A tryptophan on the face of a helix is the landmark of this site on ribonuclease P protein subunit p14, from jawed vertebrates. Small polar and aliphatic side chains share the helix with it, and a patch of strands and loops carrying charged residues lies nearby. The binder is a 121-residue nanobody (VHH). Every structure and every effect on binding described here comes from computation, and none has been measured.

Target sequence: MPALATTYERIVYKNPSEYHYMKVCLEFQDHGVGLNAAQFKQLLISALKDLFGEVGAALPVDVLTYEEKTLSAILRICSSGLVKLWSSLTLLGSYKGKKCAFRVIQVSPFLLALSGNSRELILD

Starting nanobody: QVQLVESGGGLVQAGGSLRLSCAASGFTSGGILSWWYRQAPGKEREWVAAILSDPSLTWYADSVKGRFTISRDNAKNTVYLQMNSLKPEDTAVYYCNVIERPSRWRSRLYWGQGTQVTVSA

A model of the two together, with the target as the first chain:
Amino acid sequence: MPALATTYERIVYKNPSEYHYMKVCLEFQDHGVGLNAAQFKQLLISALKDLFGEVGAALPVDVLTYEEKTLSAILRICSSGLVKLWSSLTLLGSYKGKKCAFRVIQVSPFLLALSGNSRELILD
Amino acid sequence: QVQLVESGGGLVQAGGSLRLSCAASGFTSGGILSWWYRQAPGKEREWVAAILSDPSLTWYADSVKGRFTISRDNAKNTVYLQMNSLKPEDTAVYYCNVIERPSRWRSRLYWGQGTQVTVSA
């Protein structure tokens, strides 16, 4: 937690987190389907557009990490956009004619909570 | 057959409270993500609050934080929205939305017909 040094820090602290982080993976029914980082980002945008139109497509979503071998990512979204992103990913059912589904593994206002093992996050 | 029935809307004075309910029936599995959104005449739809099948995992729009509480009863397959300190700008039709995932590769979105909330000055 940052120290209380200014009124701006107090104001931010009293208002809930500006961002939420989602750990997700994309699963395909068929083996052998891959996406590079750009294709993965475009899929997120398409899912948002399908449910929320151009307003959804314009929602800023940051892909903080992407692992191509596992099709997994950590995403950052402003907290006001969380439900839009989450619902869009949950409803997604196909990519280029192939059946798929996102699995939302964790959602948190804190990035470090998503690194998988909290013991590994302790500075030891 | 899946049905969502919203209830609990009505007319209330500013500062008052209402509790909305969204009862789901006909699901083969419980809803995995549920949320309320609202739409006032001439305005875009605005999401309000969301909840997972784990009832401790909830999220709120900035416009309602501290005033509204979403909750659920998994045994009754019902989602609630407790609305306190209501303001005239909360006036809208409130819709319950539920995503069910009946299989690993299929998700379905359901919503009800909505319930009117009117907050008078």

Numbering runs sequentially along each chain and follows no antibody scheme. At the start, the nanobody's CDR1 and CDR2 lie against the target helix around that tryptophan, Trp86, while CDR3 runs from the target's Thr90 and Leu91 over to its Glu27. Mutations are always in the nanobody, and each design is compared with the parent, meaning the best design up to that point.

The first design is W105A in CDR3, where Trp105 lies across the target's Glu27, Phe28, Gln29, Cys100 and Ala101. The mutation is computed to be strongly unfavorable. No reliable binding mode emerges for the variant. A methyl group covers very little of what an indole does, so the ring probably anchors this end of the loop.

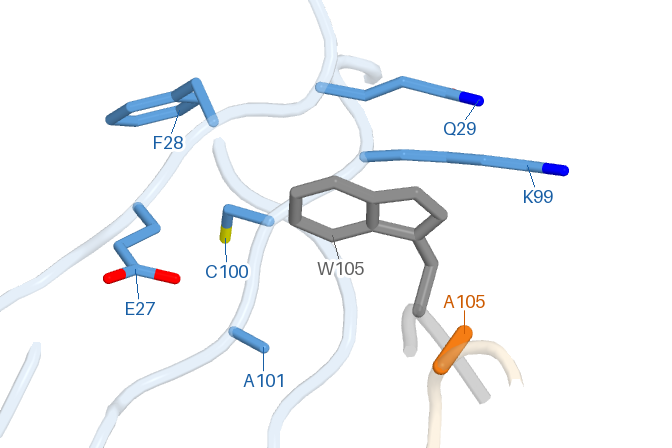
W105A beside target residues Glu27, Phe28, Gln29 and Cys100, with the old side chain in gray, the new one in orange and the target's residues in blue. Throughout, dashed lines are the polar contacts of just the one model drawn; the discussion ignores those that don't recur across predictions.

Next door, R104G replaces an arginine that forms a salt bridge with the target's Glu27. This is computed to be unfavorable. Gly104 makes a backbone hydrogen bond to the target's Arg103, and the nanobody's Trp47 and Trp59 rearrange their contacts. The new bond apparently does not make up for the lost charge pair, and glycine may also loosen the loop.

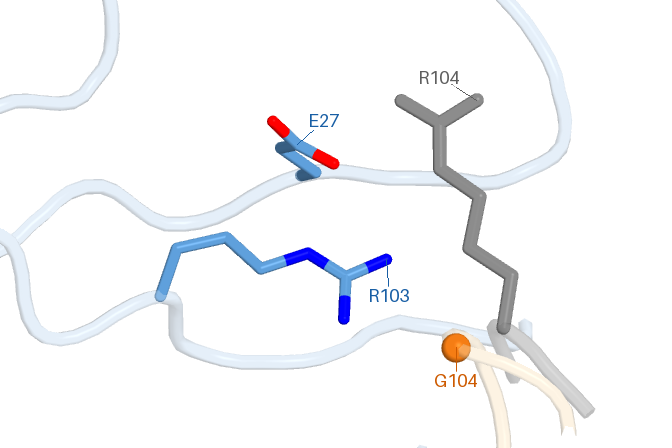
R104G with the target's Glu27 and Arg103.

W105Y puts a different aromatic ring where tryptophan covers the target patch from Glu27 to Ala101. The swap is computed to be favorable, and this design becomes the parent. Tyr105 keeps Phe28, Gln29, Cys100 and Ala101, and picks up the target's Lys99 in place of Glu27. Elsewhere, the nanobody's Trp59 gains a backbone hydrogen bond to the target while Trp47 loses one. A flat ring seems to suit the patch, though these similar footprints do not clearly explain the gain.

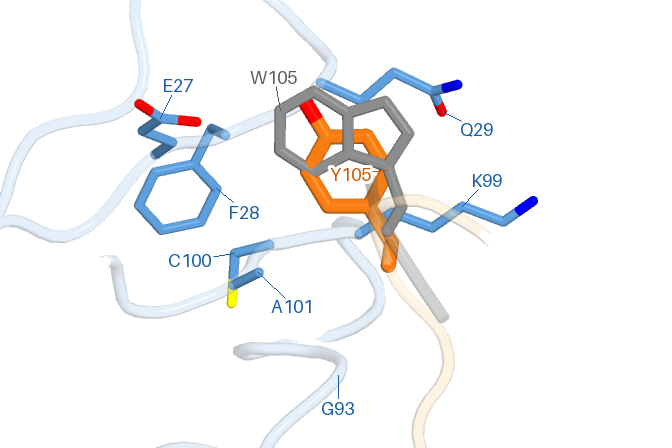
W105Y among the target's Glu27, Phe28, Gln29, Lys99, Cys100 and Ala101.

In CDR1, L33N exchanges a leucine resting on the target's Trp86 for a polar residue of similar size. The result is computed to be unfavorable. Asn33 only grazes the target's Ser87 and Thr90, the nanobody shifts, and its Trp59 also comes off Trp86. An amide is probably a poor substitute for hydrocarbon against this part of the helix.

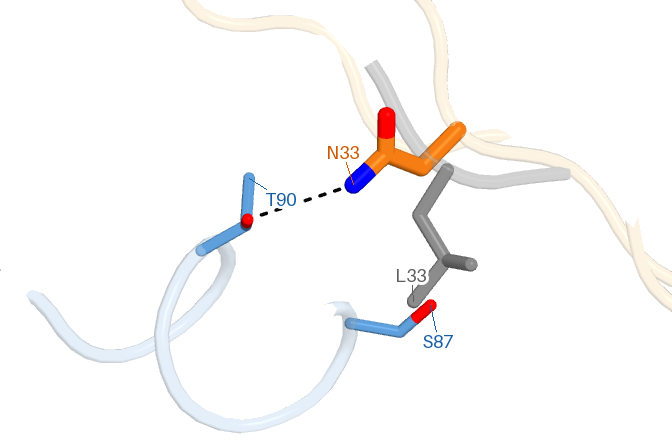
L33N near the target's Ser87 and Thr90, with the old binder overlaid on the new pose.

I99N and S107I arrive together in CDR3. Ile99 sits against the target's Ser87, Thr90 and Leu91, while Ser107 touches Leu91 and hydrogen bonds to the Thr90 backbone. The pair is computed to be highly unfavorable, and the model cannot place the nanobody with confidence. One mutation makes a nonpolar contact polar and the other trades a small hydroxyl side chain for a branched hydrocarbon, so either could be responsible.

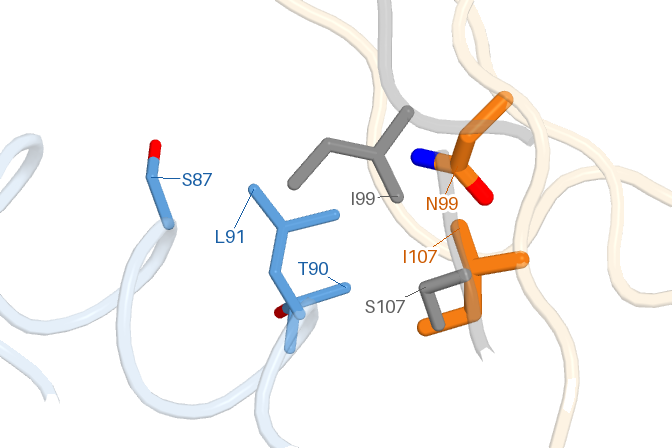
I99N and S107I with the target's Ser87, Thr90 and Leu91.

Back in CDR1, I32V is combined with L33W. Ile32 just brushes the target's Thr90, and Leu33 leans on its Trp86. Together they are computed to be favorable, and both are carried forward. The nanobody settles into a shifted position, with Val32 against Thr90 and Trp33 spanning Val83, Trp86, Ser87 and Thr90 while hydrogen bonding to Thr90. An indole offers a broad face and a donor, a plausible match for a partly polar helix surface, but this design cannot divide the credit between the mutations.

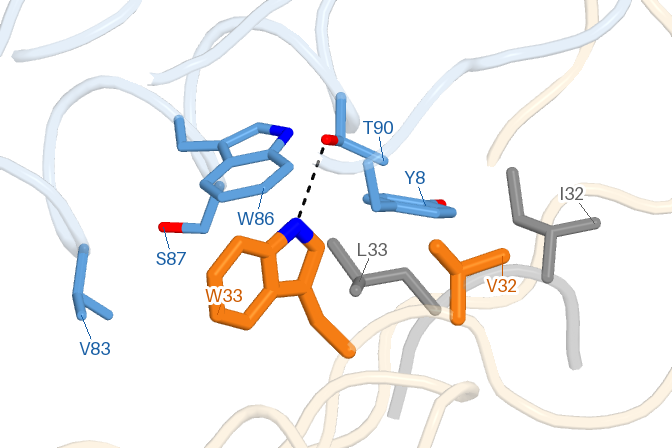
I32V and L33W along the target's Val83, Trp86, Ser87 and Thr90.

L57F enlarges a CDR2 leucine that, in this parent, contacts the target's Tyr8. It is computed to be essentially neutral, so the parent stays. Phe57 meets the same tyrosine, and the extra ring area appears to add nothing useful.

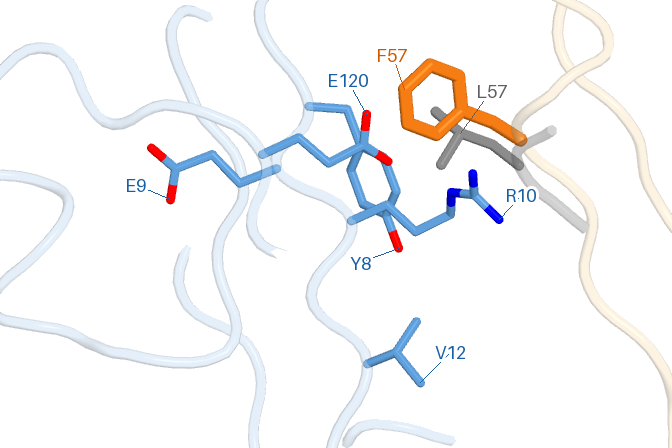
L57F near the target's Tyr8, Glu9 and Arg10.

R104S with R106D changes both arginines flanking the nanobody's Tyr105. Arg104 pairs with the target's Glu27, whereas Arg106 sits near a like charge, the target's Lys99. This combination is computed to be very unfavorable, and no dependable complex is predicted. Aspartate might be expected to complement the lysine, but any such benefit is hidden here. Losing the salt bridge probably contributes, as it seems to with R104G, and the effect of Asp106 alone is unknown.

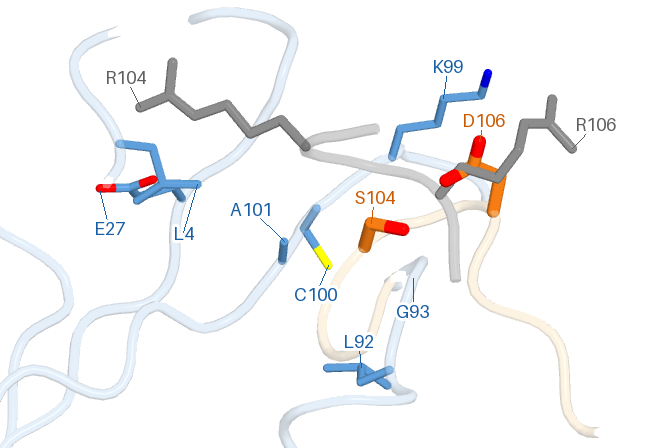
R104S and R106D, overlaid on the parent's pose, with the target's Glu27 and Lys99.

P55G alters a CDR2 proline that has no consistent contact with the target. The mutation is computed to be favorable and joins the parent. Gly55 makes no lasting contact either. The nanobody's Trp35, however, gains the target's Phe52 and Lys84 and a hydrogen bond to Ser87, while its Leu52 and Trp59 leave the target's Trp86. The effect looks indirect: a more flexible CDR2 may let the neighboring residues seat differently on the helix.

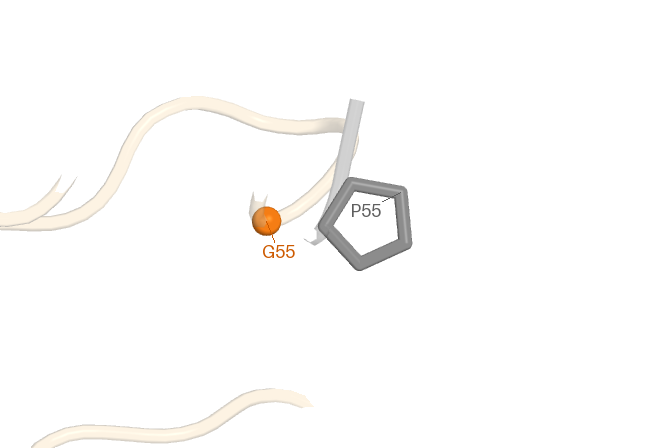
P55G, with no target residue close enough to be drawn.

The next design pairs R104S with Y105N. Arg104 holds the salt bridge to the target's Glu27, and Tyr105 now covers Glu27, Phe28, Gln29, Lys99, Cys100 and Ala101. The double mutation is computed to be unfavorable. Ser104 only skims the target's Ala101, and Asn105 does little more at Gln29 and Ala101. These short side chains seem unable to reach across the patch, although the loss of the charge and the loss of the ring cannot be weighed separately.

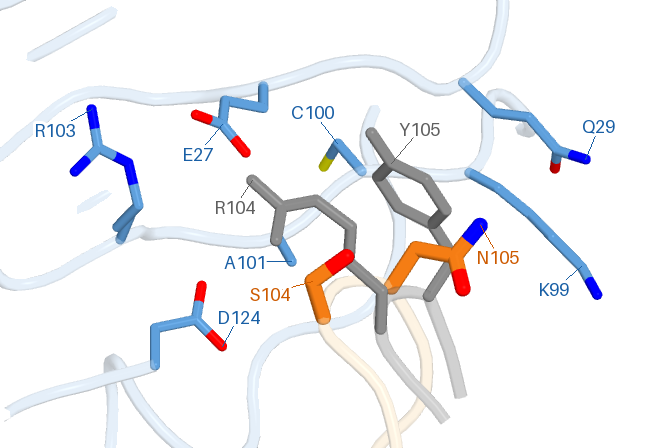
R104S and Y105N with the target's Glu27, Gln29, Lys99 and Ala101.

L52F changes a CDR2 leucine that no longer keeps a regular contact with the target. The computed effect is negligible, and the leucine is retained. The phenylalanine finds no stable partner either, which suggests that this position contributes little in the current pose.

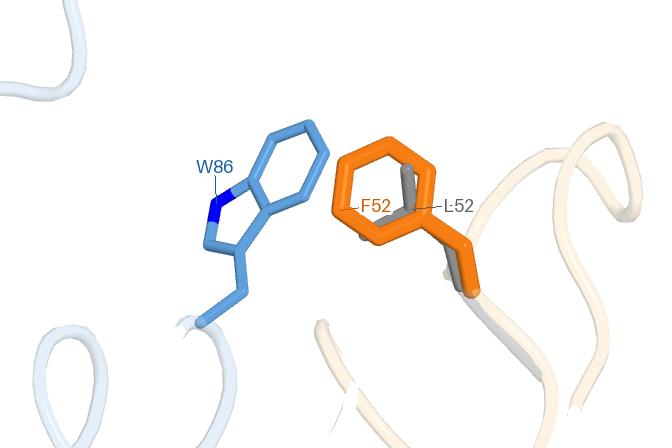
L52F near the target's Trp86.

I99R and L109F both add bulk in CDR3. Ile99 rests on the target's Ser87, Thr90 and Leu91, and Leu109 on its Leu51 and Leu91. In combination they are computed to be strongly unfavorable, leaving the binding mode unresolved. A charge beside the target's leucines could be costly, and the phenyl ring could crowd the same area, but neither explanation is isolated.

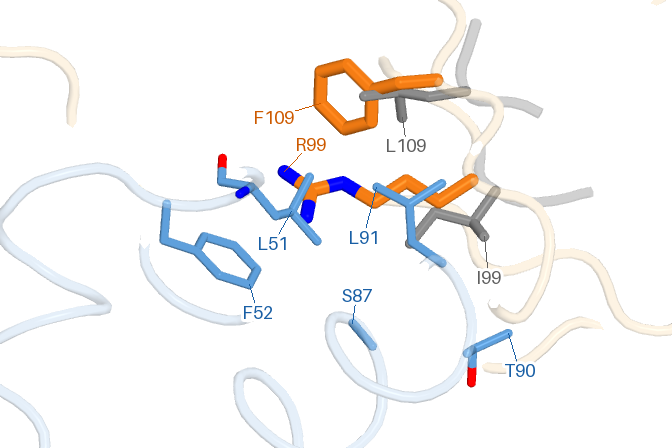
I99R and L109F, overlaid on the parent's pose, with the target's Leu51, Ser87, Thr90 and Leu91.

Y105W restores the original residue where tyrosine covers the target patch around Phe28 and Cys100. The reversion is computed to make no real difference, and Tyr105 stays. Trp105 makes the same contacts except for the target's Lys99. Tyrosine's earlier advantage therefore seems to depend on the rest of the design, and the safer lesson is that either ring fits.

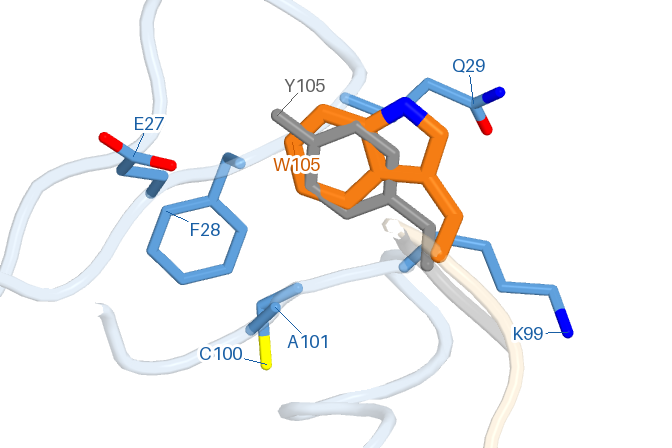
Y105W against the target's Glu27, Phe28, Gln29, Lys99, Cys100 and Ala101.

I99W, on its own, replaces the isoleucine that meets the target's Ser87, Thr90 and Leu91. It is computed to be severely unfavorable, with no trustworthy pose. Since tryptophan is also hydrophobic, size or shape is the likely problem. Together with the designs containing Asn99 and Arg99, this suggests a snug space suited to a compact aliphatic side chain.

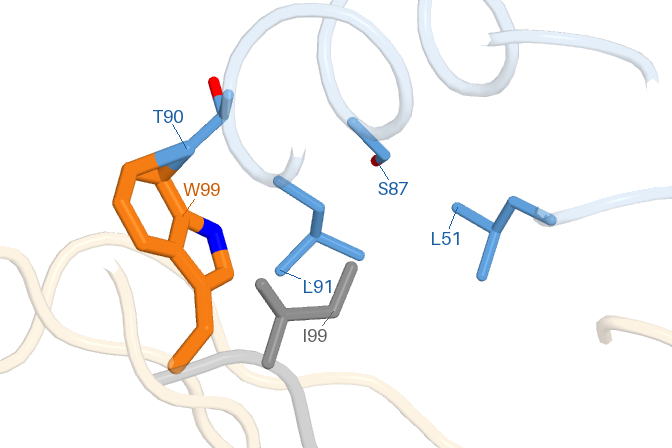
I99W with the target's Leu51, Ser87, Thr90 and Leu91.

Y105Q with S107Y takes a ring from one CDR3 position and adds one at another. Tyr105 covers the target patch around Phe28, and Ser107 now both touches the target's Leu91 and hydrogen bonds to its backbone. The pair is computed to be unfavorable by a wide margin, and the nanobody's placement becomes uncertain. Glutamine lacks the broad face of a ring, and tyrosine may not fit where serine does. Either or both could account for the result.

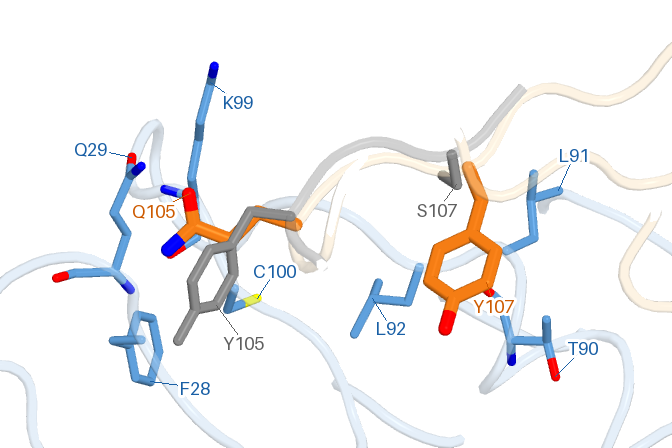
Y105Q and S107Y, overlaid on the parent's pose, with the target's Phe28, Gln29, Leu91 and Cys100.

L57I swaps in an isomer for a leucine that in this parent lies on the target's Val83 and Trp86. The design is computed to be about level with the parent and is not adopted. Ile57 keeps Trp86 but not Val83, and the nanobody's Tyr105 gains a hydrogen bond to the target's Phe28 backbone. The exact shape of the hydrophobic group at position 57 seems to matter little.

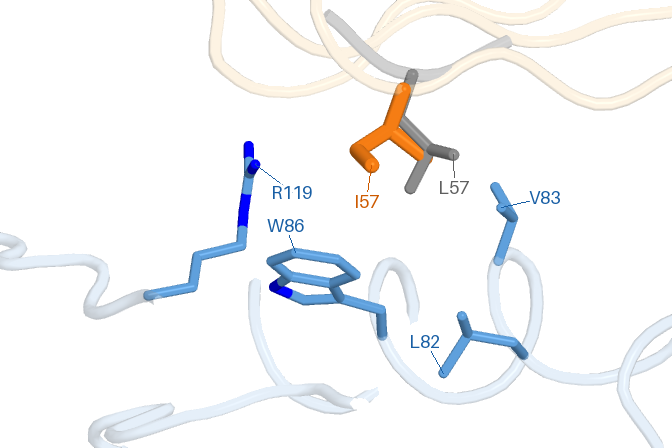
L57I beside the target's Leu82, Val83 and Trp86.

W33Y and L57F both concern the target's Trp86. Trp33 stretches along the helix from Val83 to Thr90, hydrogen bonding to the latter, and Leu57 touches Val83 and Trp86. These mutations are computed to be very unfavorable together. Tyr33 retains only Trp86 and Ser87, and Phe57 meets the target's Trp86 and Val107. The nanobody's Val32 also loses Thr90, and its Trp35 loses the target's Phe52 and Lys84. Because L57F alone was neutral, W33Y is the likelier cause, although that comparison comes from an earlier parent in which position 57 had a different partner.

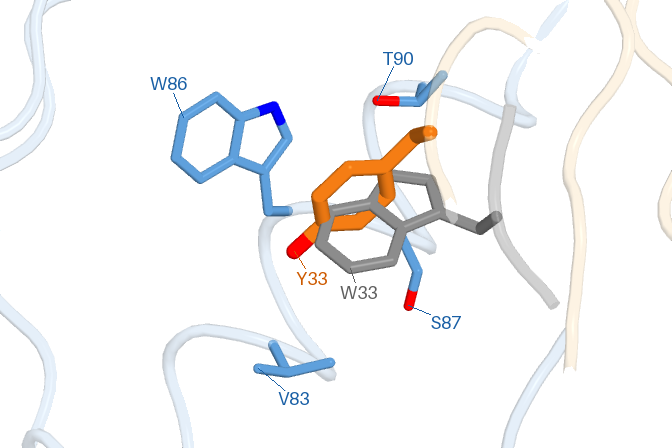
W33Y along the target's Val83, Trp86, Ser87 and Thr90.

The best design overall carries I32V, L33W, P55G and W105Y. It is computed to be far more favorable than the starting nanobody, and its interface is predicted with confidence.

Final nanobody: QVQLVESGGGLVQAGGSLRLSCAASGFTSGGVWSWWYRQAPGKEREWVAAILSDGSLTWYADSVKGRFTISRDNAKNTVYLQMNSLKPEDTAVYYCNVIERPSRYRSRLYWGQGTQVTVSA

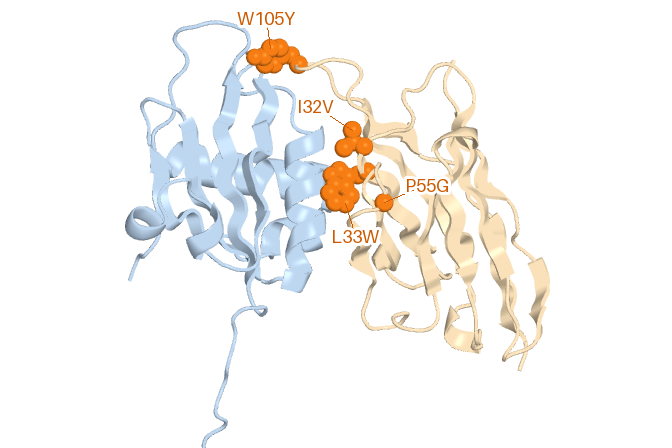
The final complex, with the target in pale blue, the nanobody in pale orange and the side chains that differ from the start as orange spheres.

For this target, the predictions favor broad aromatic coverage of the helix from Val83 to Thr90. The best fit seen is tryptophan at nanobody position 33, with its hydrogen bond to Thr90, next to Val32. The nanobody's Trp35, Trp47 and Trp59 extend that surface toward the target's Phe52, Ser80 and Lys84, though none was mutated. Around the target's Leu91, the predictions favor keeping the compact Ile99, along with Ser107 and Leu109, which were only changed in pairs. On the strand and loop patch, they favor tyrosine or tryptophan at nanobody position 105 and an arginine at 104 to pair with the target's Glu27. CDR2 looks more forgiving: glycine is preferred to proline at 55, and the single hydrophobic swaps at 52 and 57 change little.

What the predictions disfavor is shrinking position 105 to a nonaromatic residue, giving up the Arg104 salt bridge, putting asparagine or probably tyrosine at 33, and placing a bulky side chain at 99. Polar or charged residues at 99 and larger ones at 107 or 109 also deserve caution, although that evidence comes only from double mutations.